# Single substitutions in a nanobody modelled against a Gordonia phosphatase domain

The target was a phosphotyrosine protein phosphatase I domain-containing protein from Gordonia.

Target sequence: MSEPLRILFVCTGNICRSPMAERICAGIAAATGVSVEVASAGVGALNGQQMHPYAVDVLREHRYDPDGFESRYLRPSMVSDADLVLCLAREHRAKVQQAVPVRWKRAFTLVEFAELSSVGSLDDILGARGRVDTNAEWLDIADPIGHPREDFERVYAEVEPQVQRLVEWVAVATTD

Starting nanobody, numbered sequentially along the chain: EVQLVESGGGLVQAGGSLRLSCVASGIDLSDNLNAWYRQPPGNERDWVATIQGSLTWSADSVKGRFTVSRDNAKNTLYLQMNSLEPEDTATYYCWDLEAEIWGQGTLVTVSS

Nothing was measured in the laboratory, and every structure and effect on binding described here was a model's prediction.

## 1. Gln52Asp

The binder with Gln52Asp, in CDR2, was predicted to bind the target far more avidly than the starting design, and became the incumbent, the best design so far. Glutamine had hydrogen-bonded to the target's His52. Aspartate kept that bond, rested against the histidine and added a bond to the backbone of target Gly146. A short carboxylate apparently suited the space between these residues.

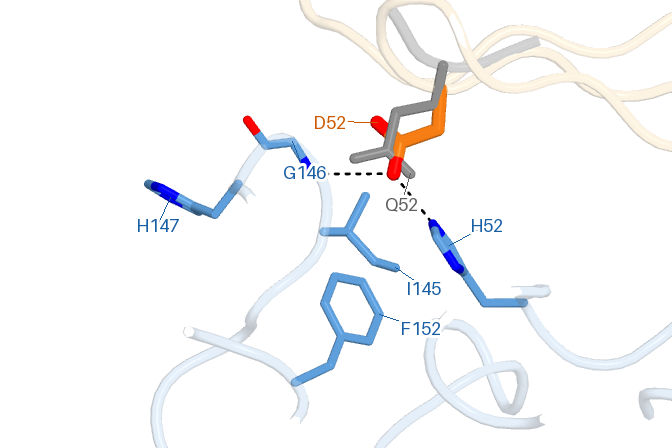
Gln52Asp beside target His52, Ile145 and Gly146, with the old side chain in gray, the new in orange and target residues in blue. Here and below, any dashes link polar atoms that lie close in one sampled model; the description keeps to bonds found in a majority of the models.

## 2. Leu55Arg

Leu55Arg, also in CDR2, gave a much weaker predicted binder than the incumbent and was discarded. Both side chains lay against the target's Pro53 and Tyr54, so the contacts alone did not explain the loss. Plausibly, this largely nonpolar helical surface accommodated a long, charged residue poorly.

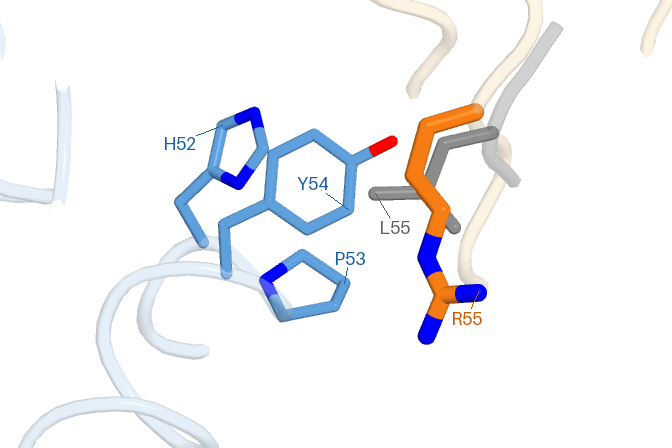
Leu55Arg beside target His52, Pro53 and Tyr54.

## 3. Trp57Ser

Trp57Ser appeared to leave predicted affinity far lower, and was rejected. This CDR2 tryptophan had covered the target's His52 and Pro53 and hydrogen-bonded to the backbone of target Gln50. With serine, the model could not place the binder reliably, suggesting that the broad indole ring had anchored the complex.

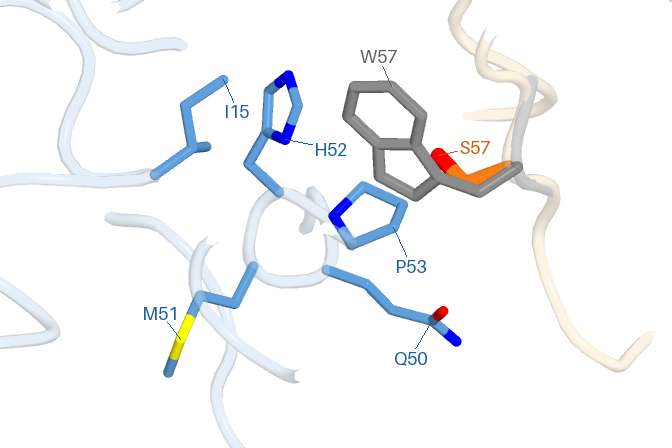
Trp57Ser laid onto the earlier design's pose, near target Gln50, His52 and Pro53.

## 4. Asp52Lys

For Asp52Lys, the model expected binding to fall sharply, and aspartate stayed. In place of the bonds to target His52 and Gly146, there was no dependable docking arrangement at all. Lysine reversed the charge, lengthened the side chain and could not accept hydrogen bonds, any of which might have been responsible.

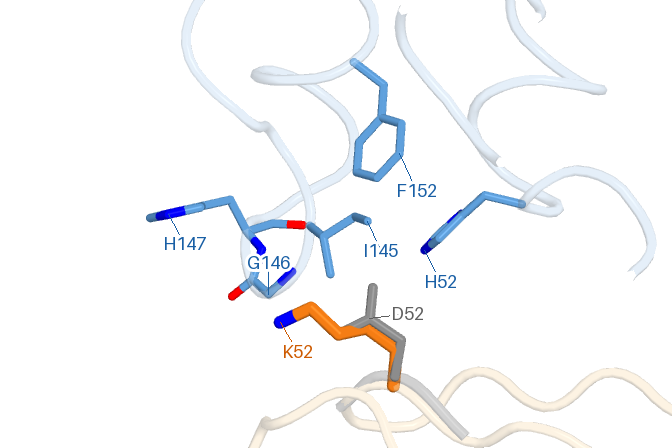
Asp52Lys laid onto the earlier design's pose, near target His52, Ile145 and Gly146.

## 5. Leu33Ile

The Leu33Ile mutant, altered in CDR1, was predicted to bind less avidly than the incumbent and was set aside. Both isomers met the target's Ile145, leaving no lost contact to account for the result. Branching closer to the backbone may have made the hydrophobic fit less comfortable.

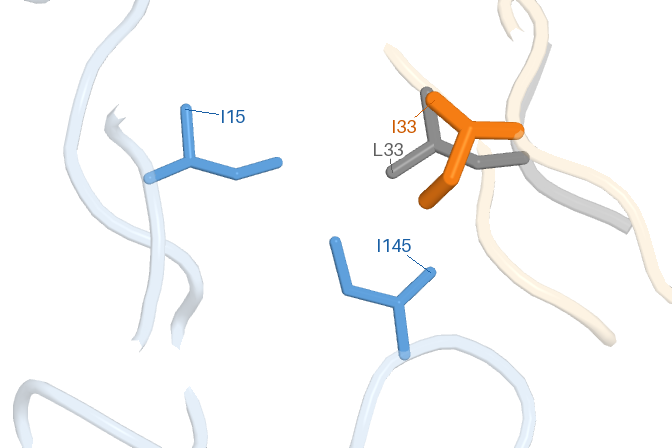
Leu33Ile beside target Ile15 and Ile145.

## 6. Trp57Tyr

Trp57Tyr strongly disfavored complex formation in the model and was not kept. Although tyrosine was aromatic, the mutant had no convincing bound orientation. Its smaller ring and differently placed donor presumably could not both cover target His52 and Pro53 and reach the Gln50 backbone, as tryptophan had.

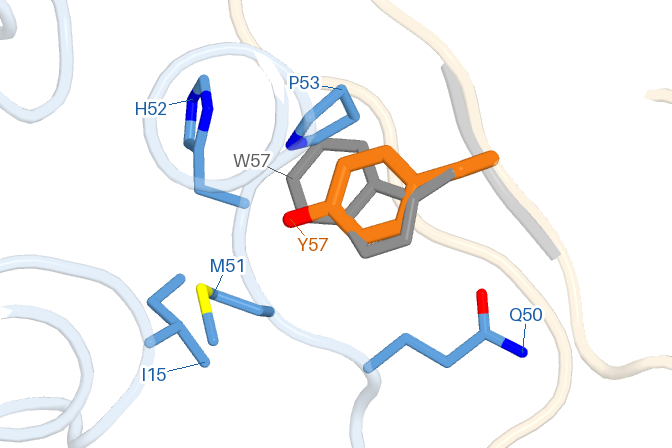
Trp57Tyr laid onto the earlier design's pose, near target Gln50, His52 and Pro53.

## 7. Glu100Gln

The binder with Glu100Gln, in CDR3, was expected to bind more avidly than the incumbent, and replaced it. Glutamate had made no lasting contact with the target, whereas glutamine settled against target Gly44 and hydrogen-bonded to its backbone. The neutral amide could donate a hydrogen bond as the carboxylate could not, which probably explained the gain.

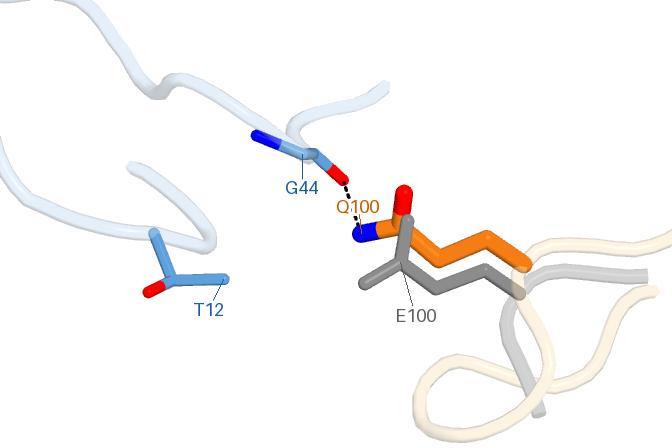
Glu100Gln beside target Thr12 and Gly44.

## 8. Leu97Pro

Leu97Pro, another CDR3 change, yielded a weaker predicted binder and was dropped. Leucine had only grazed the target's Gly44 and Ile145, and proline made no sustained contact. The binder's framework residue Tyr37 also lost its contact with target Gln49, so the constrained proline backbone may have shifted the wider interface.

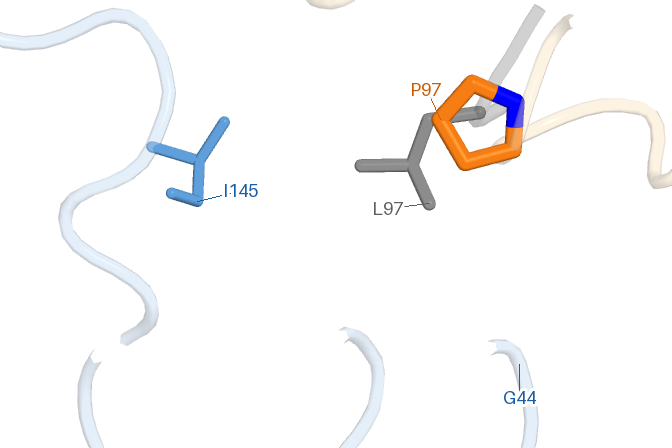
Leu97Pro near target Gly44 and Ile145.

## 9. Asp52Tyr

Asp52Tyr seemed to leave modelled affinity much lower, and the incumbent stood. No trustworthy complex emerged. A bulky, neutral ring was probably ill suited to the site where a compact carboxylate had linked the target's His52 and Gly146.

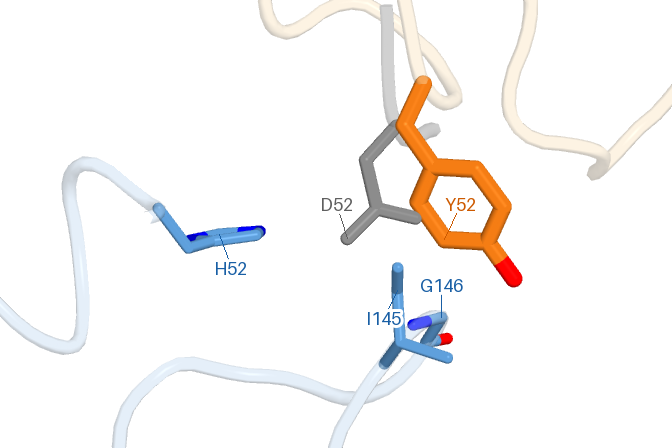
Asp52Tyr near target His52, Ile145 and Gly146.

## 10. Thr56Pro

For Thr56Pro, the model expected binding to rise, and this mutant became the incumbent. Neither residue at this CDR2 position engaged the target consistently, although the binder's Asp60 gained a hydrogen bond to target Gln50. Any benefit was therefore likely indirect. Proline may have steadied the backbone between the binder's Leu55 and Trp57, but the contacts did not establish this.

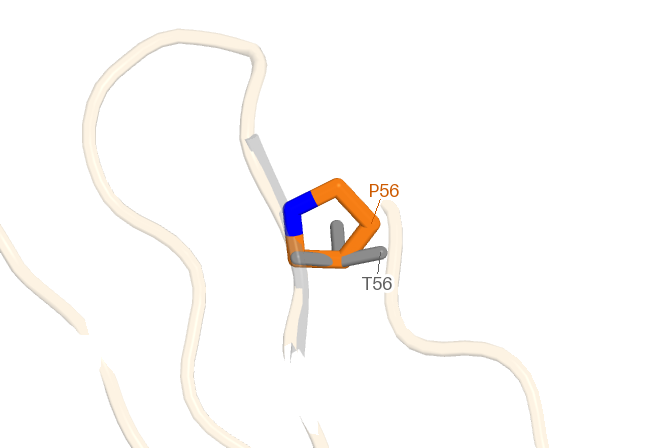
Thr56Pro, with no target residue close enough to be drawn.

## 11. Asp52Asn

The Asp52Asn mutant was predicted to bind far less avidly than the incumbent and was rejected. Asparagine preserved the hydrogen bond and packing with target His52, but lost the bond to the Gly146 backbone and a contact that aspartate had by then made with Ile145. Because the two side chains were nearly equal in size, the comparison pointed to a need for the carboxylate itself.

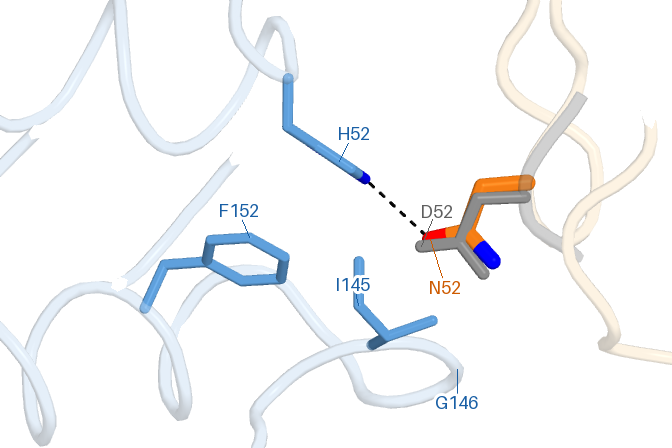
Asp52Asn beside target His52, Ile145 and Gly146.

## 12. Ser58Gln

Ser58Gln left predicted complex formation essentially unaffected, and serine was retained. Both residues at this CDR2 position merely brushed the target's Gln50. The longer amide found no new partner, consistent with a position at the margin of the interface.

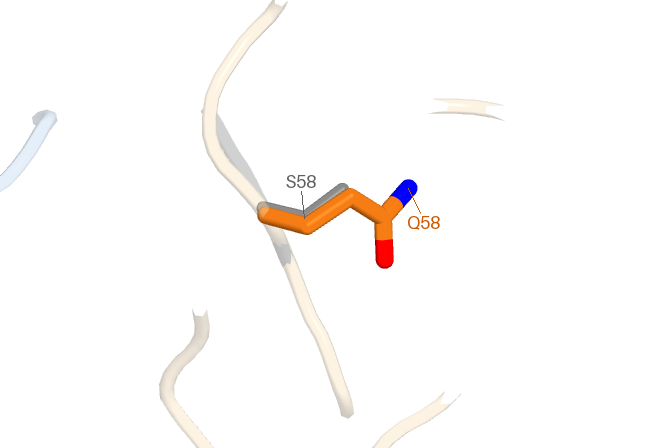
Ser58Gln, with no target residue close enough to be drawn.

## 13. Leu55Ile

The binder with Leu55Ile was expected to bind about as avidly as the incumbent, which remained in place. Isoleucine lay against target Pro53 and Tyr54 as leucine had. Taken with the arginine result, this suggested that nonpolar character mattered more here than the position of the branch.

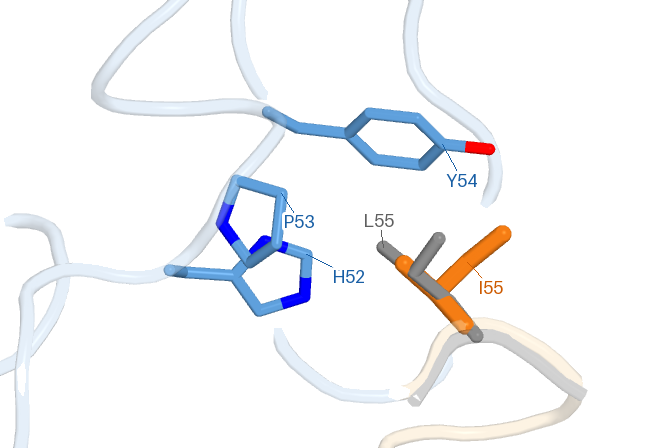
Leu55Ile beside target His52, Pro53 and Tyr54.

## 14. Trp57Leu

Trp57Leu produced a far weaker predicted binder and was discarded. In the incumbent, tryptophan touched the target's Ile15 as well as His52 and Pro53, and still bonded to the Gln50 backbone. Leucine, like serine and tyrosine, left the binding mode uncertain. Hydrophobicity alone was apparently no substitute for the indole's breadth and hydrogen-bond donor.

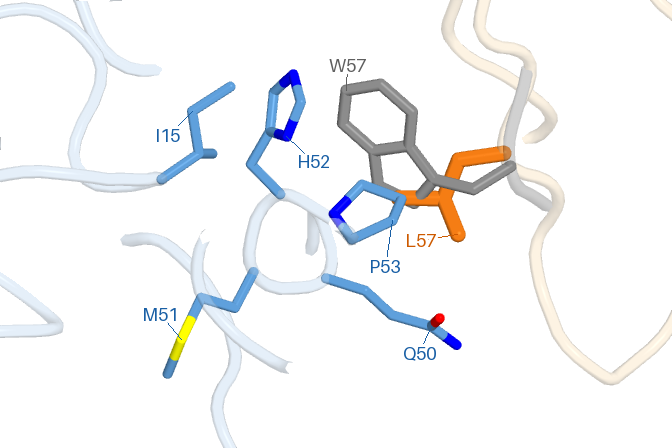
Trp57Leu laid onto the earlier design's pose, near target Ile15, Gln50, His52 and Pro53.

## 15. Leu97Tyr

Leu97Tyr appeared to leave predicted affinity higher, and was carried forward. Leucine had barely reached target Gly44, whereas tyrosine nestled against the target's Thr12, Asp143 and Ile145 and hydrogen-bonded to Asp143. A long ring with a polar tip seemed to reach a mixed surface that neither leucine nor proline could exploit. The gain came despite the loss of the bond between binder Asp60 and target Gln50.

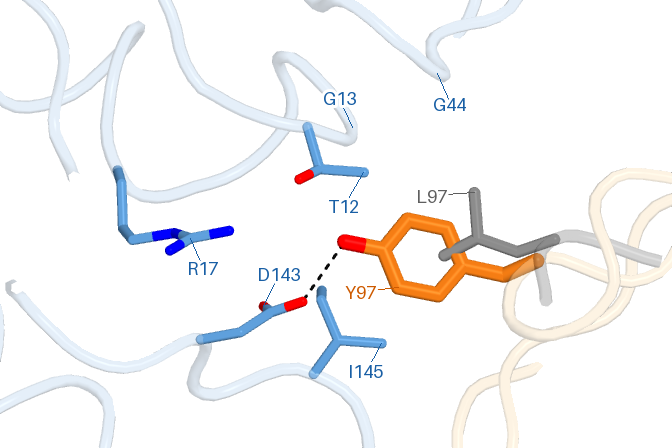
Leu97Tyr among target Thr12, Gly44, Asp143 and Ile145.

## 16. Asp31Gly

For Asp31Gly, in CDR1, the model expected binding to hold, and the change was not adopted. Aspartate and glycine each made only glancing contact with target Gly146, so the side chain probably contributed little. The bond between binder Asp60 and target Gln50 returned without evident benefit.

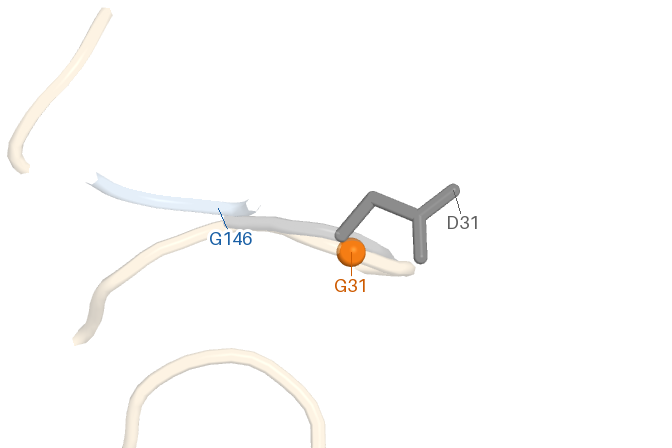
Asp31Gly near target Gly146.

## 17. Leu55Val

The Leu55Val mutant was predicted to bind much as the incumbent did, and leucine was kept. Valine maintained the packing with target Pro53 and Tyr54, suggesting that a smaller aliphatic group sufficed. Elsewhere, the binder's Asp52 gained contact with target Ile145, and its Trp57 and Asp60 respectively touched and hydrogen-bonded to target Gln50, with no net advantage.

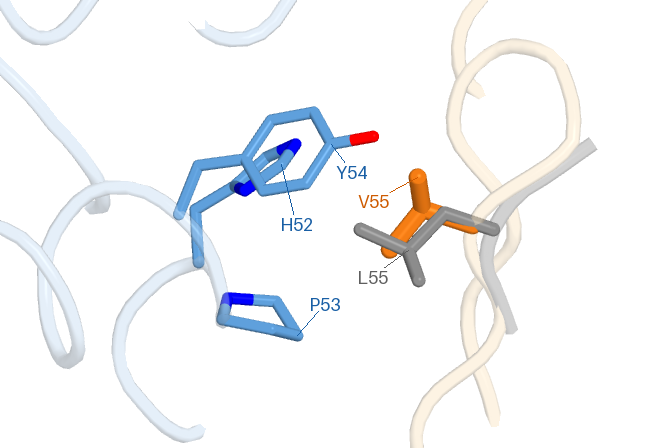
Leu55Val beside target His52, Pro53 and Tyr54.

## The final design and the preferences of the target

The best design combined Gln52Asp, Thr56Pro, Leu97Tyr and Glu100Gln. It was predicted to bind far better than the starting nanobody, and its interface was modelled with confidence.

Final sequence: EVQLVESGGGLVQAGGSLRLSCVASGIDLSDNLNAWYRQPPGNERDWVATIDGSLPWSADSVKGRFTVSRDNAKNTLYLQMNSLEPEDTATYYCWDYEAQIWGQGTLVTVSS

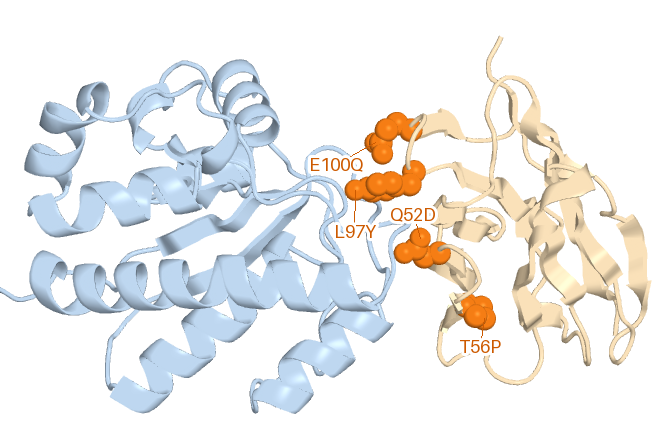
The whole final complex, with the target in pale blue, the binder in pale orange and the side chains that differed from the start as orange spheres.

The predictions favored two exacting CDR2 residues: aspartate at binder position 52, bridging target His52 and the Gly146 backbone, and tryptophan at 57, covering target Ile15, His52 and Pro53 while bonding to the Gln50 backbone. Nearby, position 55 suited leucine, isoleucine or valine against target Pro53 and Tyr54, and proline was preferred at 56, probably for conformational reasons.

In CDR3, the predictions favored tyrosine at 97, reaching target Thr12, Asp143 and Ile145, and a neutral amide at 100 for the Gly44 backbone. In CDR1, leucine at 33 was preferred against target Ile145. Positions 31 and 58 were indifferent to the single change tried at each. The binder's Tyr37, Trp95 and Trp102 gathered around target Leu46, with Tyr37 also bonding to the Asn47 backbone, while its Trp47 and Thr50 engaged target Gln49. These residues were never varied, so their requirements remained untested.

The predictions argued most strongly against an amide, a positive charge or a bulky ring at binder position 52, a smaller side chain at 57, and arginine at 55. They also disfavored isoleucine at 33, proline at 97 and a return to glutamate at 100.